# A minibinder against a Bacillota phosphoesterase

The surface covered by this binder consisted of a short helical stretch of the target and the loops and strand beside it. It offered aromatic and other nonpolar side chains to pack against, bordered by charged and polar groups. The target was a phosphoesterase from Bacillota, possibly a single domain of the protein, and the binder was a helical minibinder of 65 residues.

Target sequence: MRILVISDTHKRIKHVMDLMEGDHRFDRIFHLGDLVRDAHDIESLFDIPIDYVAGNCDWGEINVPTEKVVFIQGKKILLTHGHHYYVKHGTNMLKALAKKENYDIILYGHTHMAHEEYEGKCLILNPGSISSPRDGVASFGVLNIDEDGKIHTNIARIS

Starting binder sequence: SEEAEGMTPEELQRRMEELEREFERYYEENPEYFQNPNAEPGPEGERIERFFFELIDYRRALQRQ

Folding the sequences together gives this model.
């Protein structure tokens, strides 16, 4: 299972369109919010399964949850924008959550900065922003989970 | 929590807002916990985490409305 992980697209999906039209092959997309409308646009263009959650700028998306739990190849994955977990102040709340609720993967956004770390077995990953990076380099995540549940991740840079 | 499950949407919203304000105070008063993500939490960090999980429980209950 090869998954595109994106966040904080903020009305600009050009790079996502380039990825989907190129040689990349993704089985599904995780969109971590800001903006859910961008996830809808991507879904309408590519007919690919997409999971998405609402970010802090998605106040009008009343039917979209701010977090979602997904199971892939026996891995428990939390999708969150991260604003409710105070991720602009570091990852301590996500680490506490990883231990308490036994996640294998926590995917978050909000900071517009790519980040990857482990808390025990739990991967905590921010793909950064593919369109509006705070660290000057657009980025996205690629998450591979094989049939045995082995996790492989990469944060790819653009431009 | 079980307490959050017995509340109306208005009670959940009010309690969540109270907890959010209180958590912001914890952030301001406990810079060492937030500035050192690799340190063990200690007693104060554990208290912050318990409070934070209460906040999360109320937020999740509200979203199930």
């Amino acid at each position: 299972m090869r998954i595109l992980v994106i966040s904080d697209t903020h009305k600009r999906i050009k790079h996502v369109m380039d990825l989907m039209e190129g040689d990349h092959r993704f089985d599904r997309i995780f969109h971590l919010g800001d903006l859910v409308r961008d996830a809808h646009d991507i879904e309408s263009l590519f007919d690919i399964p997409i999971d998405y959650v609402a970010g802090n700028c998605d106040w009008g998306e009343i039917n979209v949850p701010t977090e979602k739990v997904v199971f892939i190849q026996g891995k428990k994955i939390l999708l969150t924008h991260g604003h409710h977990y105070y991720v602009k102040h570091g990852t301590n709340m996500l680490k506490a959550l990883a231990k308490k609720e036994n996640y294998d993967i926590i995917l978050y956004g909000h900071t517009h900065m790519a980040h990857e770390e482990y808390e025990g077995k739990c991967l905590i990953l921010n793909p950064g922003s593919i369109s509006s990076p705070r660290d000057g380099v657009a980025s996205f995540g690629v998450l591979n989970i094989d049939e045995d549940g082995k996790i492989h991740t990469n944060i790819a840079r653009i431009s | 929590s079980e307490e959050a499950e017995g509340m109306t949407p208005e009670e959940l919203q009010r309690r969540m807002e109270e907890l959010e304000r209180e958590f912001e105070r914890y952030y301001e008063e406990n810079p060492e916990y937030f500035q050192n993500p690799n340190a063990e939490p200690g007693p104060e960090g554990e208290r912050i985490e318990r409070f934070f999980f209460e906040l999360i429980d109320y937020r999740r209950a509200l979203q199930r409305q």

Nothing was measured in a laboratory: every structure was computed, and every effect was judged from the modelled interface. Each mutant was made from the best design so far, called the incumbent, and compared with it.

In the starting model, F23 and Y27 on the binder's second helix and Y33 on its third lay against the target's Y86, H89, N92 and M93. The fourth helix supplied F52, F53 and I56 for packing, while its R60 formed salt bridges with the target's E67 and E101.

## The surface around the target's H89 and M93

Mutating F to Y at position 23 of the binder was expected to lower affinity for the target. F23, on the second helix, had packed against the target's Y86 and M93. Tyrosine keeps the ring but adds a hydroxyl, which is costly to bury without a hydrogen-bonding partner. That may have been the difficulty here, although the mutant had no reliable pose in which to check.

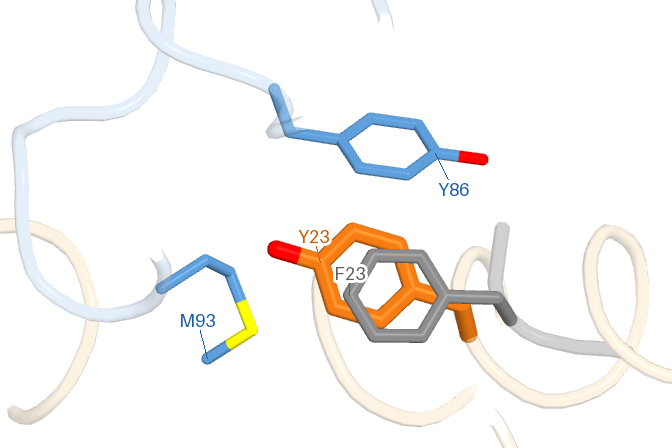
F to Y at position 23, with the mutant laid onto the earlier pose near Y86 and M93; in the close-ups the old side chain is gray, the new one orange and target residues blue. The close-ups each come from a single predicted structure, whose polar contacts are dashed; only those that persist from model to model count as bonds in the text.

The mutant with I to D at position 48 lost predicted affinity. I48, on the fourth helix, had only grazed the target's M93, and with aspartate the complex could not be modelled with confidence. So faint a contact hardly explained the loss, but a charge beside a nonpolar patch may have been unwelcome, and aspartate is also a poor helix former.

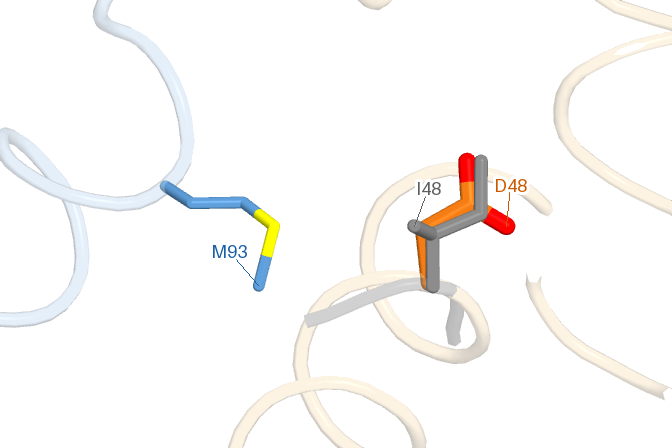
I to D at position 48, with the target's M93.

Carrying F to Y at position 34, the binder formed a modelled interaction weaker than the incumbent's. F34, on the third helix, had made only glancing contact with the target's H89, N92 and M93. The mutant's placement was uncertain, so the contacts left open why the added hydroxyl hurt.

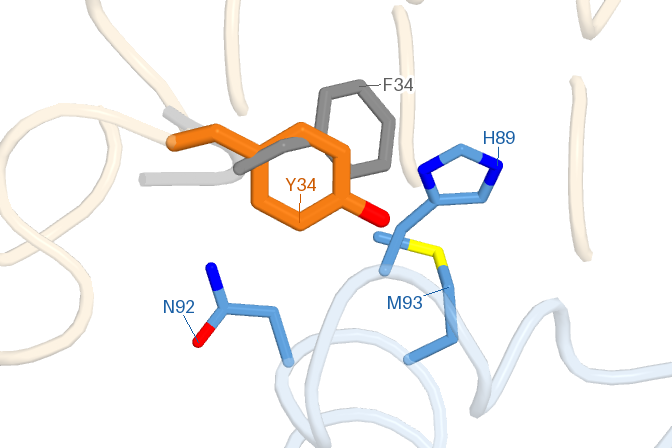
F to Y at position 34, with the target's H89, N92 and M93.

Compared with the incumbent, F to K at position 23 was predicted to reduce affinity greatly. No dependable pose emerged. Lysine replaced the flat ring that had rested on the target's Y86 and M93 with a flexible, charged chain. Since it fared worse than tyrosine, the site seemed to value an aromatic ring.

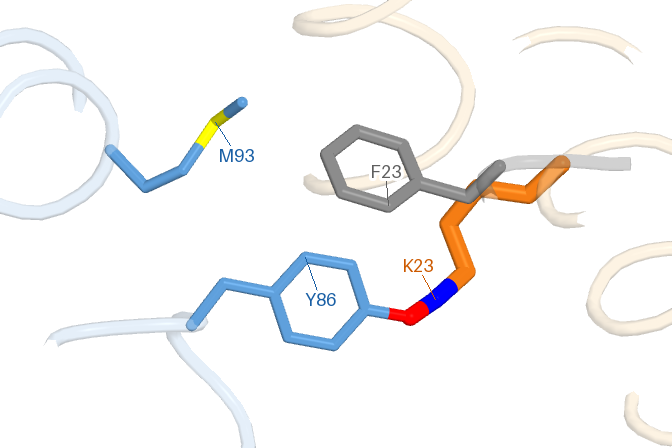
F to K at position 23, with the target's Y86 and M93.

In the mutant combining F to Y at position 23 with L to F at position 55, predicted recognition of the target was greatly improved, and this design became the incumbent. L55, on the fourth helix, had made no persistent contact, whereas F55 packed on the target's Y86 and M93. Y23 retained the packing of F23, and also lay against the target's H89 and hydrogen-bonded to it.

The pose shifted as well. The binder's F52 left Y85 and Y86 for N92 and A96, its E49 gained a salt bridge with K99, and its Y33 lost a backbone hydrogen bond to N92. Because Y23 alone had been unfavorable, F55 plausibly supported a pose in which the hydroxyl found a partner. F55 was never tested without Y23, however, so the gain belonged to the pair.

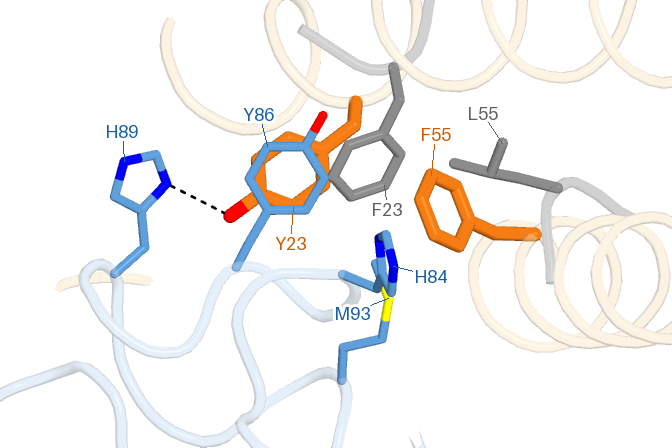
F to Y at position 23 and L to F at position 55, with the target's H84, Y86, H89 and M93.

## The binder's second helix, away from the target

Mutating R to A at position 14 was expected to leave affinity essentially intact. Neither side chain kept any lasting contact with the target, and alanine sits comfortably in a helix, so little was probably at stake. The incumbent stayed, with R14.

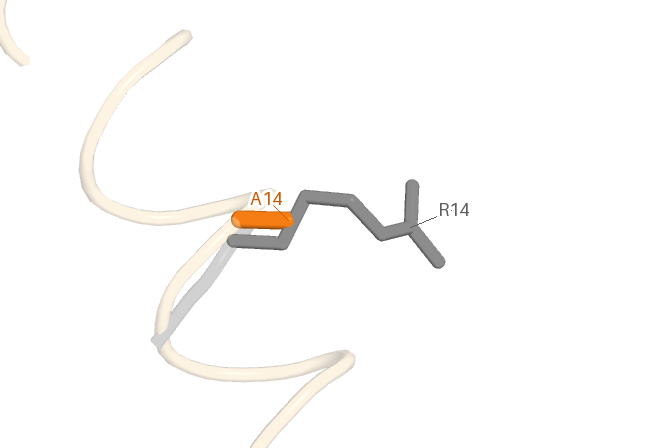
R to A at position 14, with no target residue near enough to be drawn.

## The face of the binder's fourth helix

The mutant with R to K at position 60 lost much of its predicted affinity. R60 had formed salt bridges with the target's E67 and E101 and hydrogen bonds with Y85 and Y103, whereas K60 merely rested against E101. Positive charge alone was apparently insufficient. Arginine's broad guanidinium group can donate hydrogen bonds in several directions across such a site, which lysine's shorter reach and compact amino group cannot easily match.

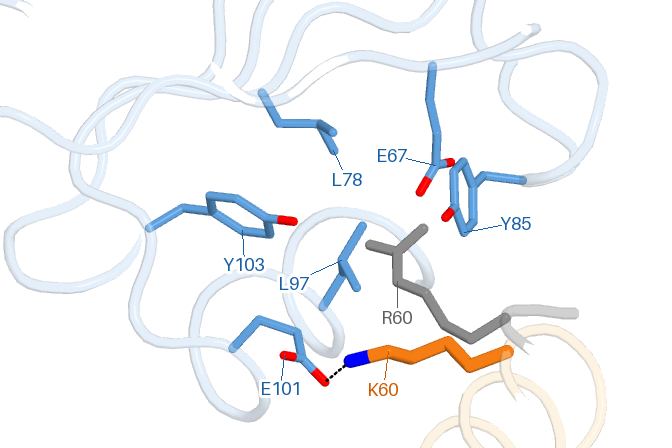
R to K at position 60, with target residues including E67, Y85, E101 and Y103.

Carrying F to K at position 55, the binder formed a modelled interaction far weaker than the incumbent's. K55 hydrogen-bonded to the target's Y86 but gave up the ring's packing on Y86 and M93. The binder's F52 slid from N92 and A96 back to Y85 and Y86, and the salt bridge between its E49 and the target's K99 disappeared. A polar contact seemed a poor exchange for a nonpolar ring here.

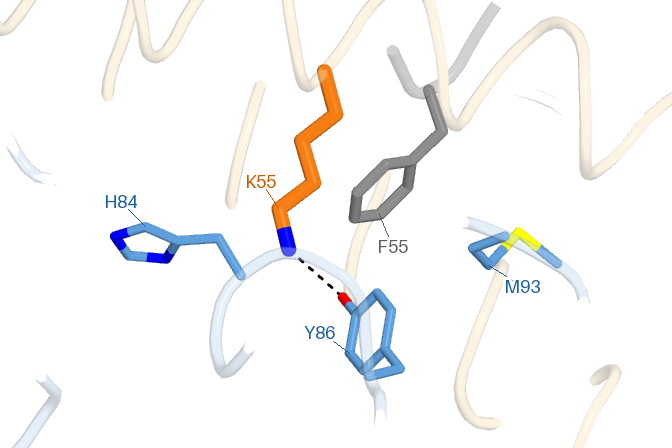
F to K at position 55, with the target's H84, Y86 and M93.

Relative to the incumbent, F to I at position 52 was predicted to reduce affinity sharply. F52 had spanned the target's N92, M93 and A96, but isoleucine reached only M93. Elsewhere, the binder's Y33 lost N92 and its Q63 lost a hydrogen bond to T66, while its E20 came to rest on Y86. The smaller, branched side chain probably could not cover the same surface.

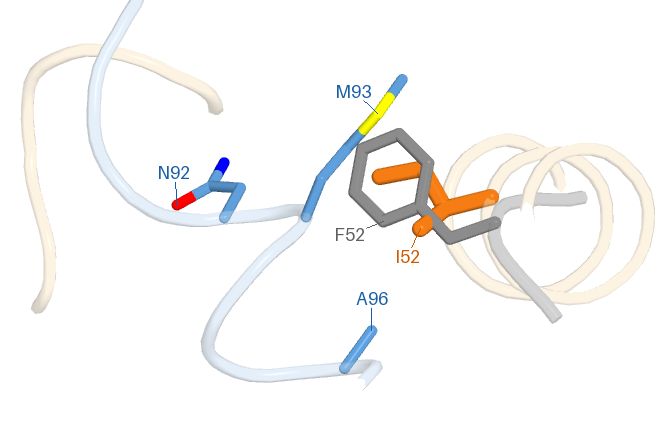
F to I at position 52, with the target's N92, M93 and A96.

With F to L at position 52, predicted recognition was also far poorer than in the incumbent, and the binder could not be placed reliably. Leucine is nonpolar and suits a helix better than isoleucine does. The two results together suggested that the site needed the size and flat shape of the ring as well as its hydrophobicity.

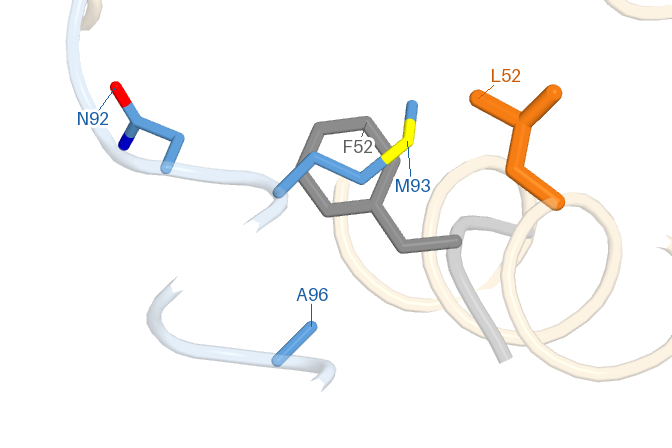
F to L at position 52, with the mutant laid onto the earlier pose near the target's N92, M93 and A96.

Mutating R to K at position 59 together with R to Q at position 60 was expected to lower affinity greatly. R59 had packed on the target's H84 and Y85, next to the polar network of R60, and the mutant gave no trustworthy pose. Neutral glutamine cannot form salt bridges with E67 and E101, which made it a plausible cause, but the two mutations were not separated.

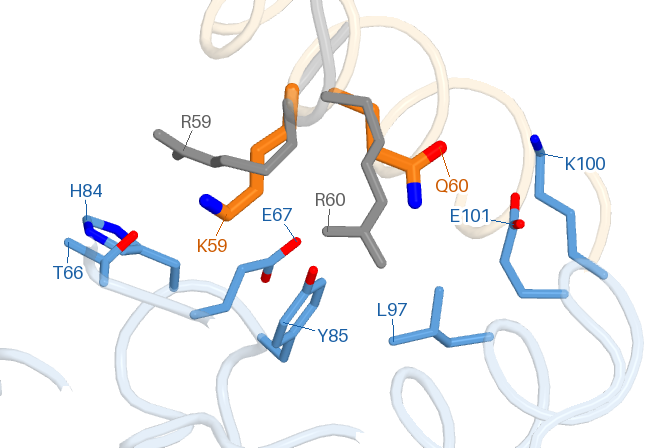
R to K at position 59 and R to Q at position 60, with target residues including E67, H84, Y85 and E101.

## The edges of the interface

The mutant with Y to F at position 33 and E to R at position 49 suffered a large loss of predicted affinity. Y33 had packed on the target's N92, and E49, on the fourth helix, had paired with K99. One mutation removed a hydroxyl beside a polar residue, and the other put a positive charge near a lysine. Repulsion was a reasonable guess, but with two changes and an uncertain pose, neither could be singled out.

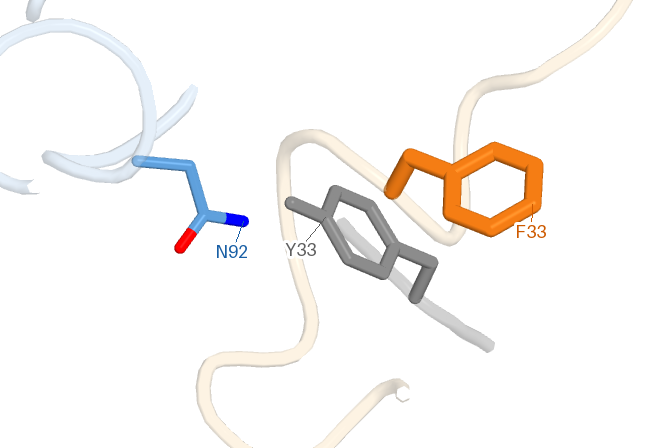
Y to F at position 33, with the target's N92.

Carrying E to T at position 20 and E to D at position 49, the binder formed a modelled interaction much weaker than the incumbent's. E20, on the second helix, had only brushed the target's Y86. Aspartate kept the charge of E49 but may have been too short to reach K99, and both new residues favor helices less than glutamate does. The model settled on no convincing arrangement, and the share of each mutation remained unknown.

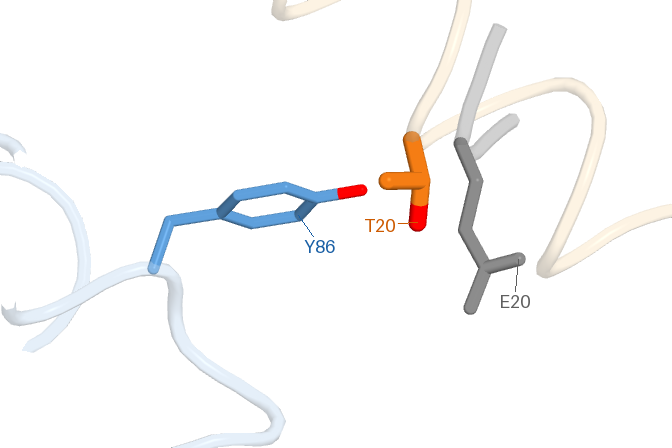
E to T at position 20, with the mutant laid onto the earlier pose near the target's Y86.

## The fourth helix along the target's loop and helix

Compared with the incumbent, F to V at position 55 was predicted to reduce affinity greatly. Valine made no sustained contact where the ring had packed on the target's Y86 and M93, presumably because it was too short. The pose shifted, bringing the binder's L19 and E20 onto Y86 and its E24 into a hydrogen bond with H89. These contacts apparently did not compensate, as the binder also lost the bond from Y23 to H89, the salt bridge from E49 to K99 and the packing of F52 on N92.

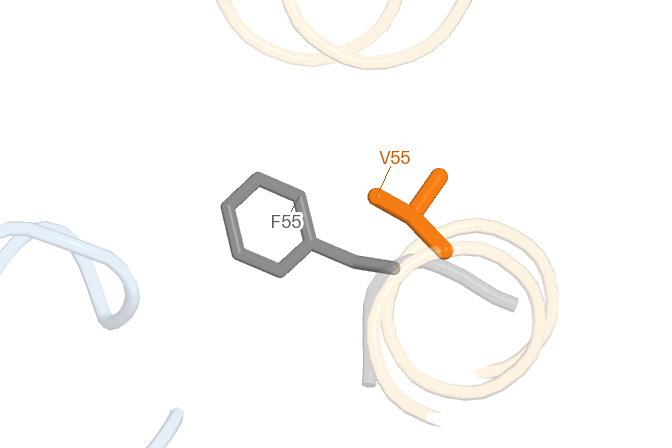
F to V at position 55, with the old binder laid onto the new pose and no target residue near enough to be drawn.

In the mutant with F to Y at position 55 and R to L at position 59, predicted recognition was poorer than in the incumbent. Y55 packed on and hydrogen-bonded to the target's H84 instead of covering Y86 and M93, and L59 touched H84 but not Y85. As with K55, the binder's F52 returned to Y85 and Y86 and its E49 lost K99. The hydroxyl may have drawn the ring away from its nonpolar site, though this mutant by itself could not assign the cause.

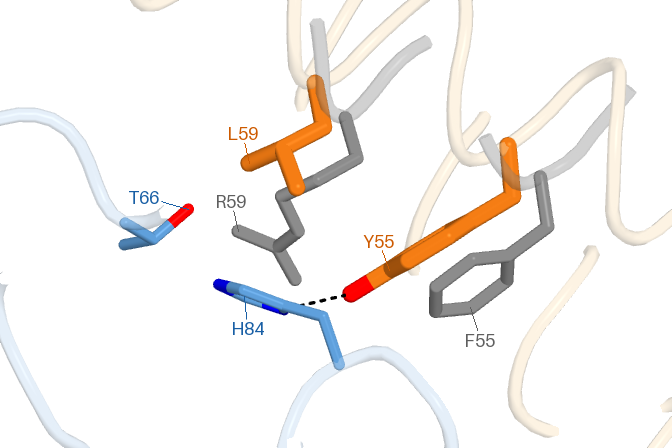
F to Y at position 55 and R to L at position 59, with the old binder laid onto the new pose near the target's T66 and H84.

Mutating I to V at position 56 was expected to lower affinity sharply. I56 had packed against the target's A96, L97 and K100, whereas V56 lay on Y85 in a shifted pose. The binder's M16 and E20 gained contacts with Y86, and E20 also with H89. Meanwhile its Y23 lost the hydrogen bond to H89, Y27 left H89 and Y33 left N92. Valine is only one carbon smaller, so a close fit here seemed to help position the whole binder.

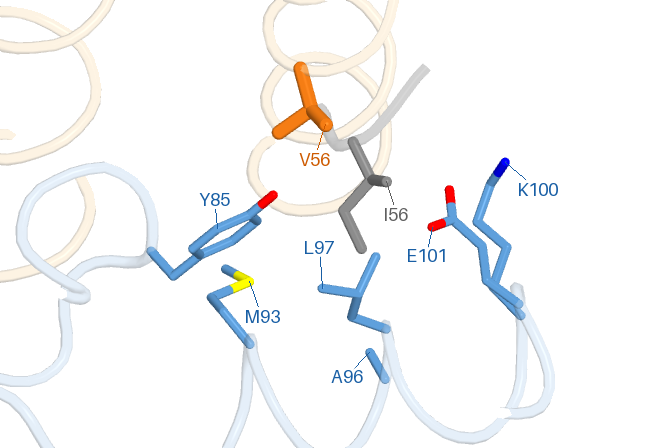
I to V at position 56, with target residues including Y85, A96, L97 and K100.

The mutant with R to L at position 59 alone gained predicted affinity and became the incumbent. L59 packed on the target's H84 and Y85 just as R59 had, while the hydrogen bonds from the binder's R60 to Y103 and from its Q63 to T66 were lost. The contacts therefore did not explain the gain, though leucine may have covered the rings without the cost of partly burying a charge. The result also pointed to Y55 as the likely liability in the earlier pair.

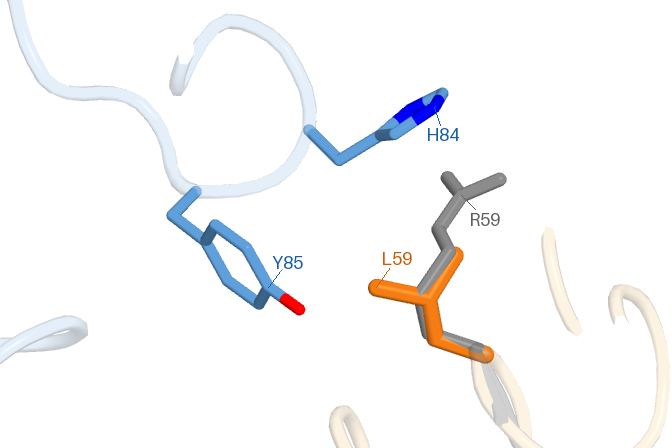
R to L at position 59, with the target's H84 and Y85.

Carrying E to Q at position 20 and F to Q at position 53, the binder formed a modelled interaction far weaker than the incumbent's, and its position on the target was unresolved. E20 had been at the fringe of the target's Y86, while F53 had packed on A96 and K100. Trading that ring for a polar amide seemed the likelier cause, but neither mutation was tested alone.

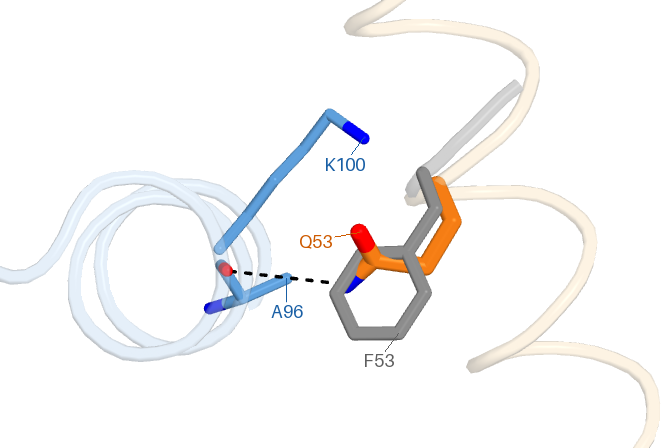
F to Q at position 53, with the target's A96 and K100.

## What this surface favored

The best design overall carried F to Y at position 23, L to F at position 55 and R to L at position 59. Its interface was modelled with confidence, and it was predicted to bind far better than the starting binder.

Final binder sequence: SEEAEGMTPEELQRRMEELEREYERYYEENPEYFQNPNAEPGPEGERIERFFFEFIDYLRALQRQ

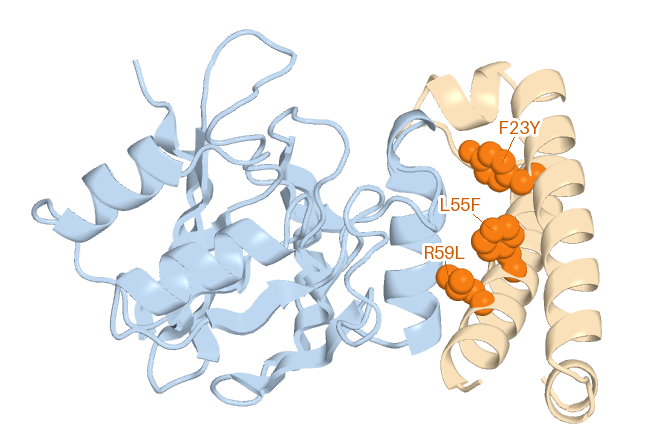
The whole final complex, with the target pale blue, the binder pale orange and the side chains that differ from the start as orange spheres.

The predictions favored a cluster of binder rings around the target's M93. Phenylalanine suited position 52, against N92, M93 and A96, and position 55, against Y86 and M93. Tyrosine at 23 reached H89 with its hydroxyl, but was favored only in the company of F55. Beside this cluster, isoleucine at 56 fitted against L97 and K100, and leucine at 59 covered H84 and Y85.

Among the polar contacts, the predictions most clearly favored arginine at 60, bridging the target's E67 and E101. The final model also paired the binder's E49 with K99 and D57 with K100, packed Y27 on H89, Y33 on N92 and F53 on A96 and K100, and joined P37 to K95 through a backbone hydrogen bond. None of these other positions was tested in isolation.

The predictions disfavored smaller side chains at 52, 55 and 56, charges at 23, 48 and 55, and an added hydroxyl at 34 and probably at 55. Even conservative substitutions, such as lysine for arginine at 60 or valine for isoleucine at 56, were expected to cost much affinity, so shape and reach appeared to matter as much as chemical class.